Target, holo-[acyl-carrier-protein] synthase: MIVAVGVDVVEMGRIRESLRRRGNRLAERILGAAEKKQYAARRDPVAFLAGRFAAKEAVAKALGTGIGKVGFQEIEIAGGRGAPEVRLSGKAAEVAGERGIVKWHLSLSHGRETAVAFVVAEGVGHREAD

Starting binder: SDDEDEEDEEALVAAARRLKRVFRRMEEREAAGGLPPAELQRFIRELAEHAETIVRIVEKNPKLAKKAARILNQ

This is the structural model for those sequences.
């Protein structure tokens, strides 16, 4: 059962400018511990940050909260041999549980000027809300 | 040129509309009885194709980056 979808687009120029101004503070705001390890090894930090930012915004939109009520640190984009995996904690996990979400499909695409992320949230086939 | 910018903008709007239409088709198909895994993967591939088209249009015409974000982040 498809519970929710989300899409987000990020301007690379805004990420470049923010990284120039704020340095590591931007990465600290967006990335969790595991993602920071990947970030430190990246040759193109702007593309990595833009992709993670877009992905986490798309997840938050699918949750119906946006970033604010759920934080960037509560949404982890985990690496693997296949497609990236969405892992949730804290308030994000609570909201996902309340909506019956059990699986995420995440897609990222980017060029030099923009990154686009979309997500599809699958849940159990229950339509009633308590 | 201004004519080329207008054409690129129209192409961007069309790609964004197509992406949103795929979301609506997925919702309609789900409501009509659910999506088998193979059909879900086809919709995901369609979404990815439109997202990639948006990226290519903005790569060609970087002025459109803000408009792409404005259209799709709503």
């Amino acid at each position: 059962m498809i519970v929710a979808v989300g899409v987000d687009v990020v301007e690379m120029g805004r990420i470049r400018e923010s990284l120039r101004r704020r340095g590591n503070r931007l990465a600290e705001r967006i990335l969790g511990a595991a993602e920071k390890k990947q970030y430190a090894a990246r040759r193109d930090p702007v593309a990595f940050l833009a992709g993670r930012f877009a992905a986490k915004e798309a997840v938050a939109k699918a949750l119906g909260t946006g970033i604010g009520k759920v934080g960037f640190q509560e949404i982890e984009i985990a690496g693997g041999r296949g497609a990236p995996e969405v892992r949730l904690s804290g308030k994000a996990a609570e909201v996902a549980g309340e909506r019956g979400i059990v699986k995420w499909h995440l897609s990222l695409s980017h060029g030099r000027e923009t990154a686009v992320a979309f997500v599809v949230a699958e849940g159990v086939g229950h339509r009633e809300a308590d | 040129s201004d004519d080329e910018d207008e054409e690129d903008e129209e192409a961007l709007v069309a790609a964004a509309r197509r992406l949103k239409r795929v979301f609506r088709r997925m919702e309609e198909r789900e409501a009509a009885g659910g999506l088998p895994p193979a059909e879900l993967q086809r919709f995901i591939r369609e979404l990815a194709e439109h997202a990639e088209t948006i990226v290519r249009i903005v790569e060609k015409n970087p002025k459109l980056a803000k408009k792409a974000a404005r259209i799709l982040n709503q």

All structures and binding outcomes below come from computational prediction rather than measurement.

## Round 1: E59->N

Binder E59, in helix 2, formed a salt bridge with target loop residue R112 and hydrogen-bonded to its backbone. With E59->N, the binder was predicted to bind far more weakly than the starting design. Asparagine still hydrogen-bonded to R112 but, being neutral, could not form the salt bridge, which probably explained the loss.

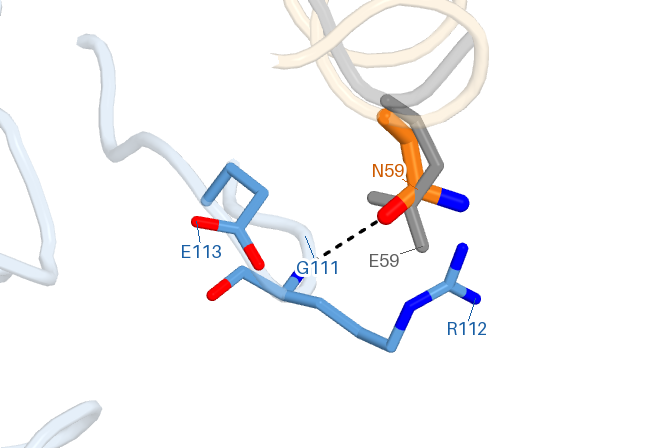
E59->N beside target G111, R112 and E113, with the old side chain gray, the new one orange and target residues blue. Each close-up shows one of several predicted models, with close polar atoms joined by dashes; some don't hold up in repeat predictions, and the text doesn't count them.

## Round 2: L47->M

Binder L47, in helix 2, rested against target strand residue F118. With L47->M in place, predicted binding was worse. Methionine also touched F118, so the contacts did not explain the decline.

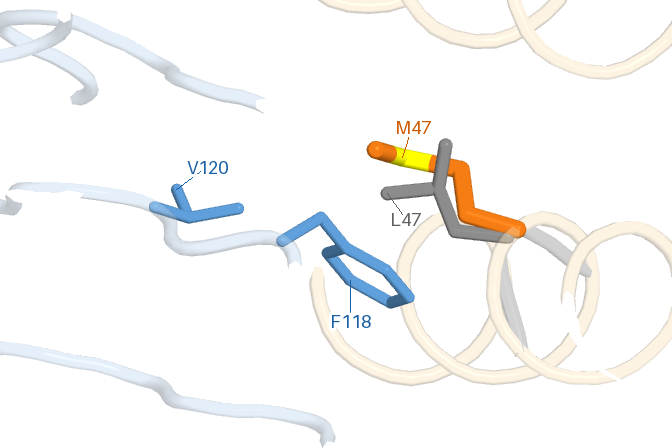
L47->M with target F118 and V120.

## Round 3: L40->F

Binder L40, in helix 2, contacted target strand residues I2, H105 and E122. Given L40->F, the variant was expected to fall short of the best design so far. Phenylalanine exchanged E122 for V120, and binder I44 lost target H105, suggesting that the larger ring disturbed the local fit.

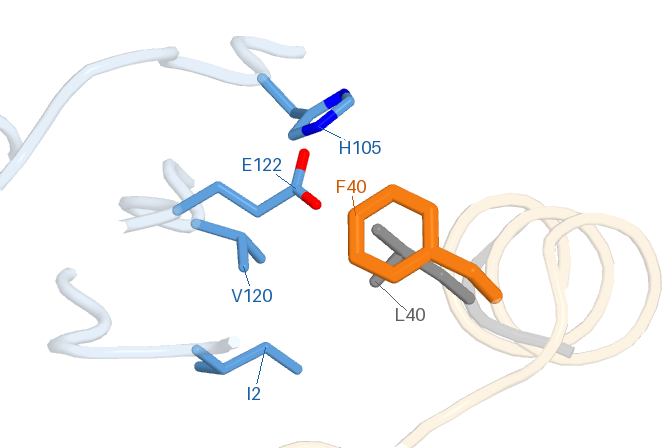
L40->F with target I2, H105, V120 and E122.

## Round 4: E30->S

Binder E30, in helix 1, touched target M1 and I2 and hydrogen-bonded to the I2 backbone. The computed binding outlook for E30->S was strongly positive, and the edit was carried forward. Serine gave up M1 but kept both interactions with I2, while binder E27 gained contact with target V5. A short, neutral side chain may have let the helix settle against this nonpolar strand without partly burying a charge.

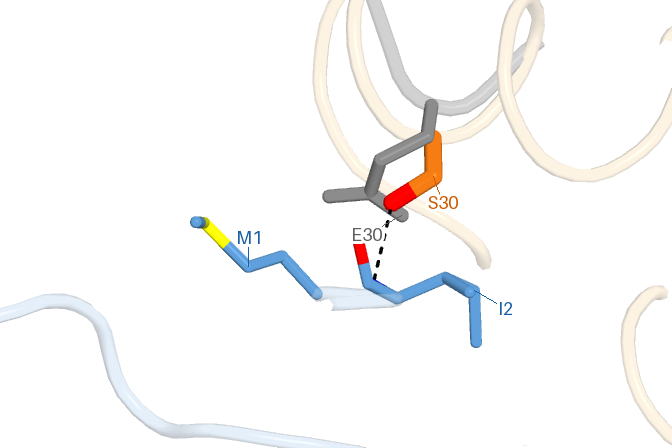
E30->S with target M1 and I2.

## Round 5: L35->Y

Binder loop residue L35 lay against target I2. The L35->Y form was predicted to perform far worse than the best design so far, which now carried S30. Tyrosine still reached I2, but binder F23 lost target F118 and binder E27 lost target V5. The bulky ring may have displaced helix 1.

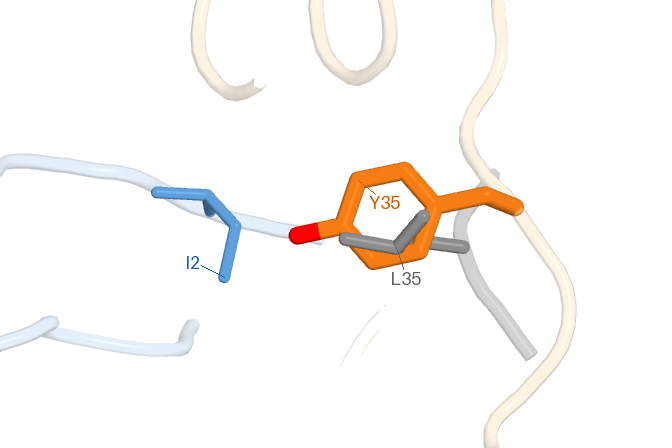
L35->Y with target I2.

## Round 6: L40->W

Binder L40 sat among target I2, H105 and E122. Carrying L40->W, the modelled complex appeared far less stable than that of the best design so far. Tryptophan could not be placed reliably, leaving its contacts unknown. Together with the phenylalanine result, this suggested limited room for aromatic side chains.

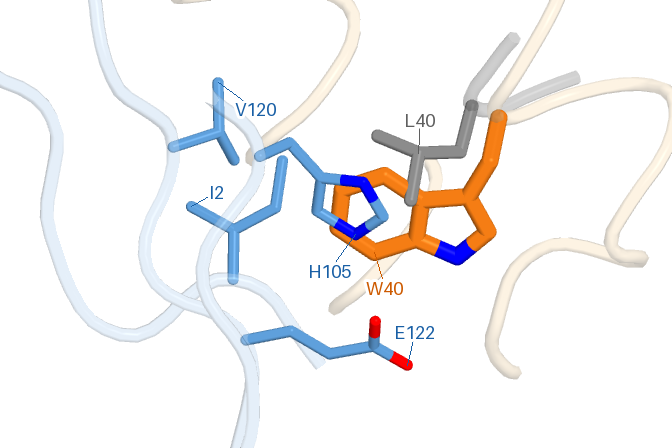
L40->W with target I2, H105, V120 and E122.

## Round 7: F23->A

Binder F23, in helix 1, covered target strand residues V5, G6, V7 and F118. The F23->A variant was predicted to bind far more weakly than the best design so far. Alanine reached only V5, and binder L35 lost target I2. Glycine's lack of a side chain leaves room for a ring to lie on the strand, and removing that ring probably left a gap that new hydrogen bonds elsewhere could not offset.

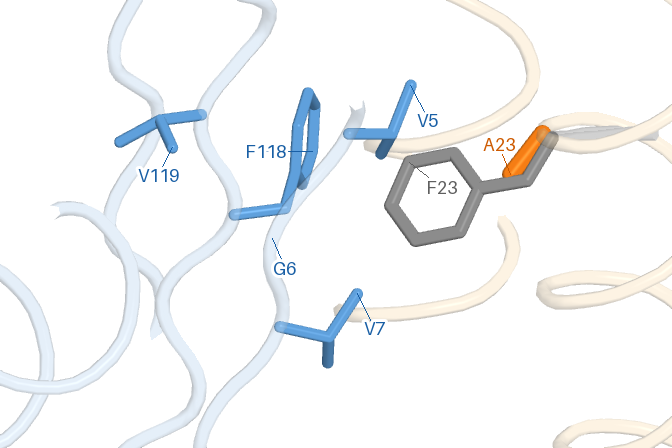
F23->A with target V5, G6, V7, F118 and V119.

## Round 8: V55->A

Binder V55, in helix 2, nestled against target S109, H110, T114 and V116. With V55->A in place, predicted binding was much worse. Alanine retained only H110, suggesting that valine's branched side chain was needed to fill this patch.

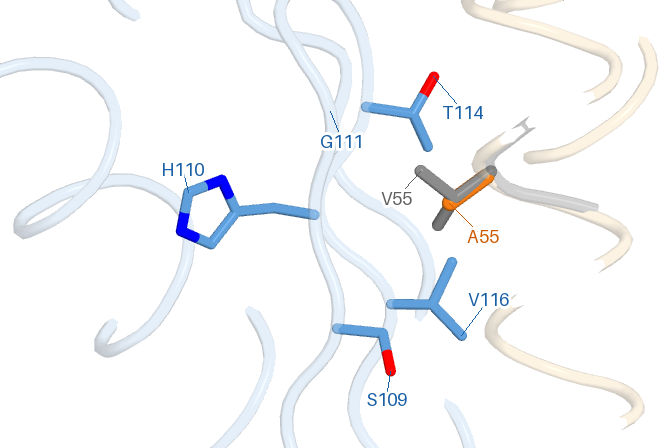
V55->A with target S109, H110, G111, T114 and V116.

## Round 9: E52->D

Binder E52, in helix 2, only grazed target S109. Given E52->D, the variant was expected to roughly equal the best design so far, and the edit was not kept. Aspartate hydrogen-bonded to S109, and binder K66 reached target E11. The new bond may have done little more than replace one to water.

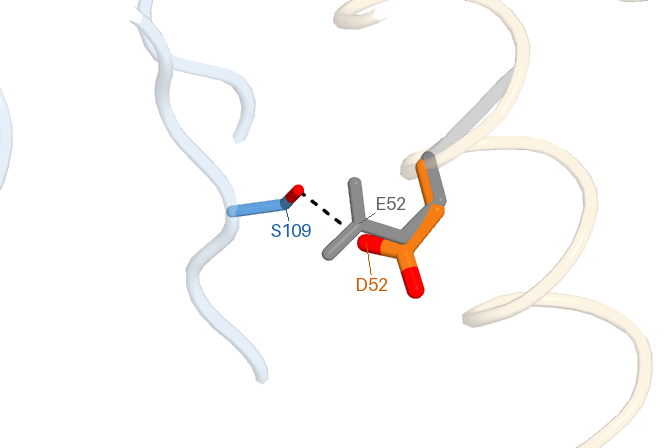
E52->D with target S109.

## Round 10: I44->L

Binder I44, in helix 2, contacted target H105 and F118. The computed outlook for I44->L was about neutral, and isoleucine was retained. Leucine kept H105 and traded F118 for V120, plausibly an even exchange of nonpolar contact.

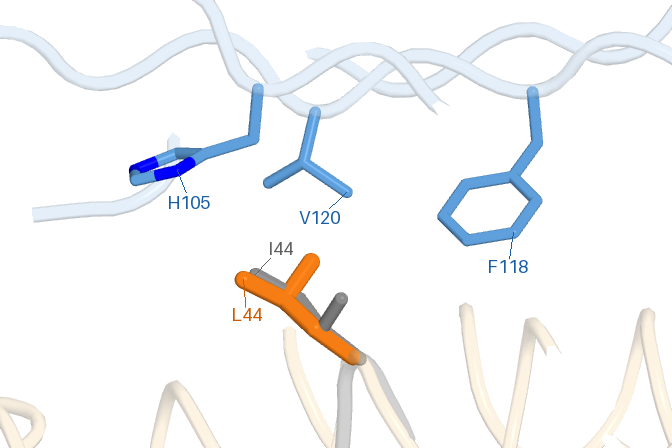
I44->L with target H105, F118 and V120.

## Round 11: E59->P

Binder E59 lay against target R112 and formed a salt bridge with it. The E59->P form was predicted to perform far worse than the best design so far. Proline only brushed R112 and E113, and binder P62 lost target E113. As with asparagine, the missing charge was a likely cause, and proline may also have distorted the helix.

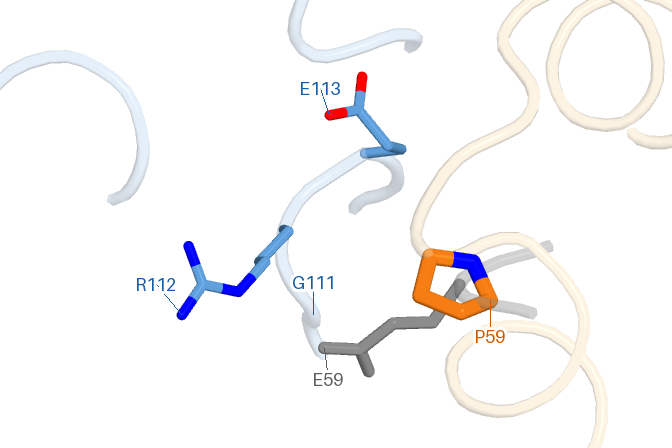
E59->P with target G111, R112 and E113.

## Round 12: A51->K

Binder A51, in helix 2, touched target V116 and F118. Carrying A51->K, the modelled complex appeared more stable than that of the best design so far, and the edit was kept alongside S30. Lysine preserved both contacts, extended along target S107, L108 and S109, and hydrogen-bonded to both serines. Binder E52 also gained a hydrogen bond to S109, although binder V55 lost target T114. Lysine probably suited this mixed surface because its long hydrocarbon stem ends in a hydrogen-bond donor.

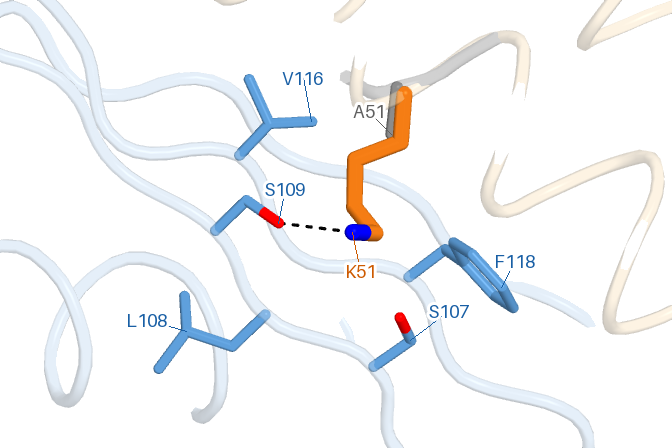
A51->K with target S107, L108, S109, V116 and F118.

## Round 13: F23->A

In the design carrying S30 and K51, binder F23 still spanned target V5, G6, V7 and F118. Here, F23->A was predicted to weaken binding. Alanine again reached only V5, and binder L40 shifted from target H105 and E122 toward I2. The penalty was smaller than in round 7, perhaps because K51 helped anchor the complex.

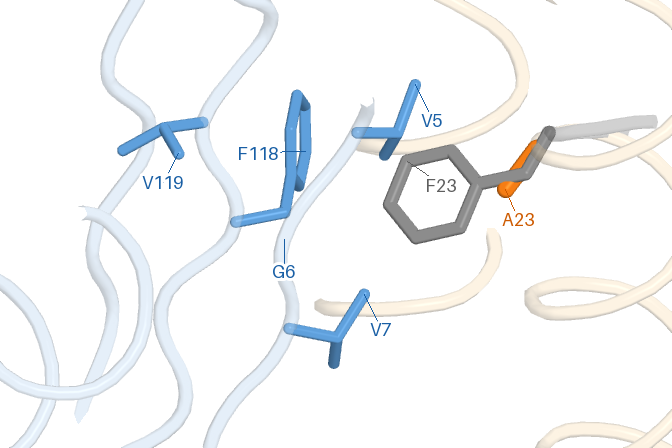
F23->A with target V5, G6, V7, F118 and V119.

## Round 14: L72->F

Binder L72, in helix 3, leaned on target strand residue V9. With L72->F in place, predicted binding was worse. The new residue added contact with target V7 and a hydrogen bond from its own backbone to target K61. However, binder A69 lost target V9 and binder N73 lost contact with target D8, suggesting that the ring was accommodated at its neighbors' expense.

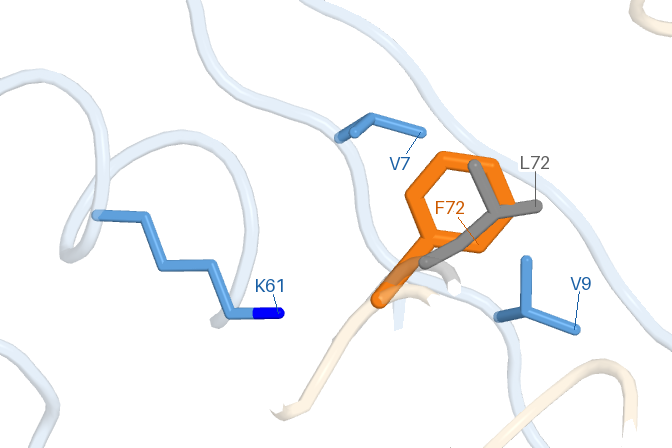
L72->F with target V7, V9 and K61.

## Round 15: E52->D

With K51 beside it, binder E52 hydrogen-bonded to target S109. Given E52->D, the variant was expected to bind about as well as the best design so far, and glutamate was retained. Aspartate also bonded to S109, so either acid apparently served.

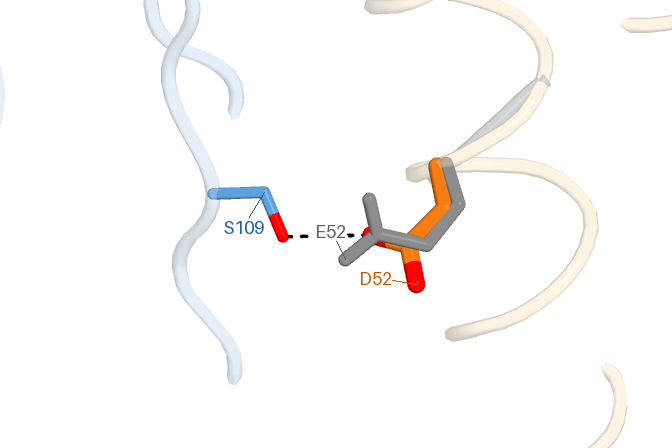
E52->D with target S109.

## Round 16: V55->S

Binder V55 contacted target S109, H110 and V116. The computed outlook for V55->S was strongly negative. Serine scarcely reached S109 and V116, and binder K51 lost target L108. Like alanine, it was probably too small for the patch, and its hydroxyl gained no compensating hydrogen bond to the target.

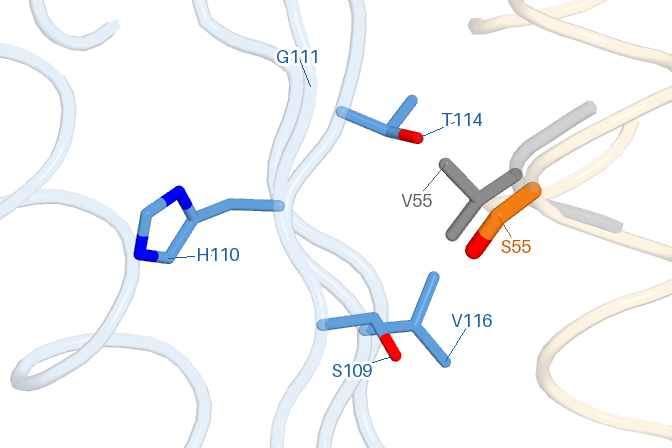
V55->S with target S109, H110, G111, T114 and V116.

## Final design and target preferences

The best design overall carried E30->S and A51->K and was predicted to bind far better than the starting binder, with a confidently modelled interface.

Final binder: SDDEDEEDEEALVAAARRLKRVFRRMEERSAAGGLPPAELQRFIRELAEHKETIVRIVEKNPKLAKKAARILNQ

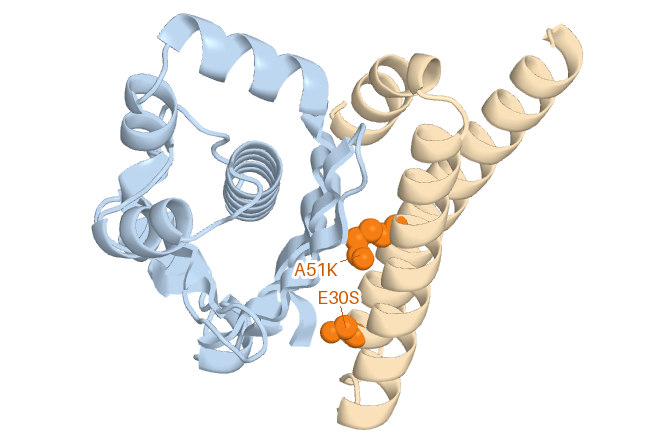
The final complex, with the target pale blue, the binder pale orange and the side chains changed by E30->S and A51->K as orange spheres.

The predictions favored close nonpolar coverage of the target's strands. This came from an aromatic ring at binder position 23, over target V5 to V7 and F118, and from valine at binder position 55, against target S109, H110 and V116. Shrinking either was unfavorable. Leucine was preferred to the aromatic residues tried at binder positions 35, 40 and 72, and to methionine at 47, whereas 44 accepted isoleucine or leucine.

Among polar side chains, the predictions favored a small, neutral serine at binder position 30, bonded to the target I2 backbone, and lysine at 51, reaching target S107 and S109. Either acid served at binder position 52. Glutamate was preferred at 59, facing target R112, although the final model showed a backbone hydrogen bond there rather than the earlier salt bridge. The changes to avoid, by these predictions, were replacing that glutamate with asparagine or proline, trimming the nonpolar anchors, and putting aromatic bulk where leucine already fitted.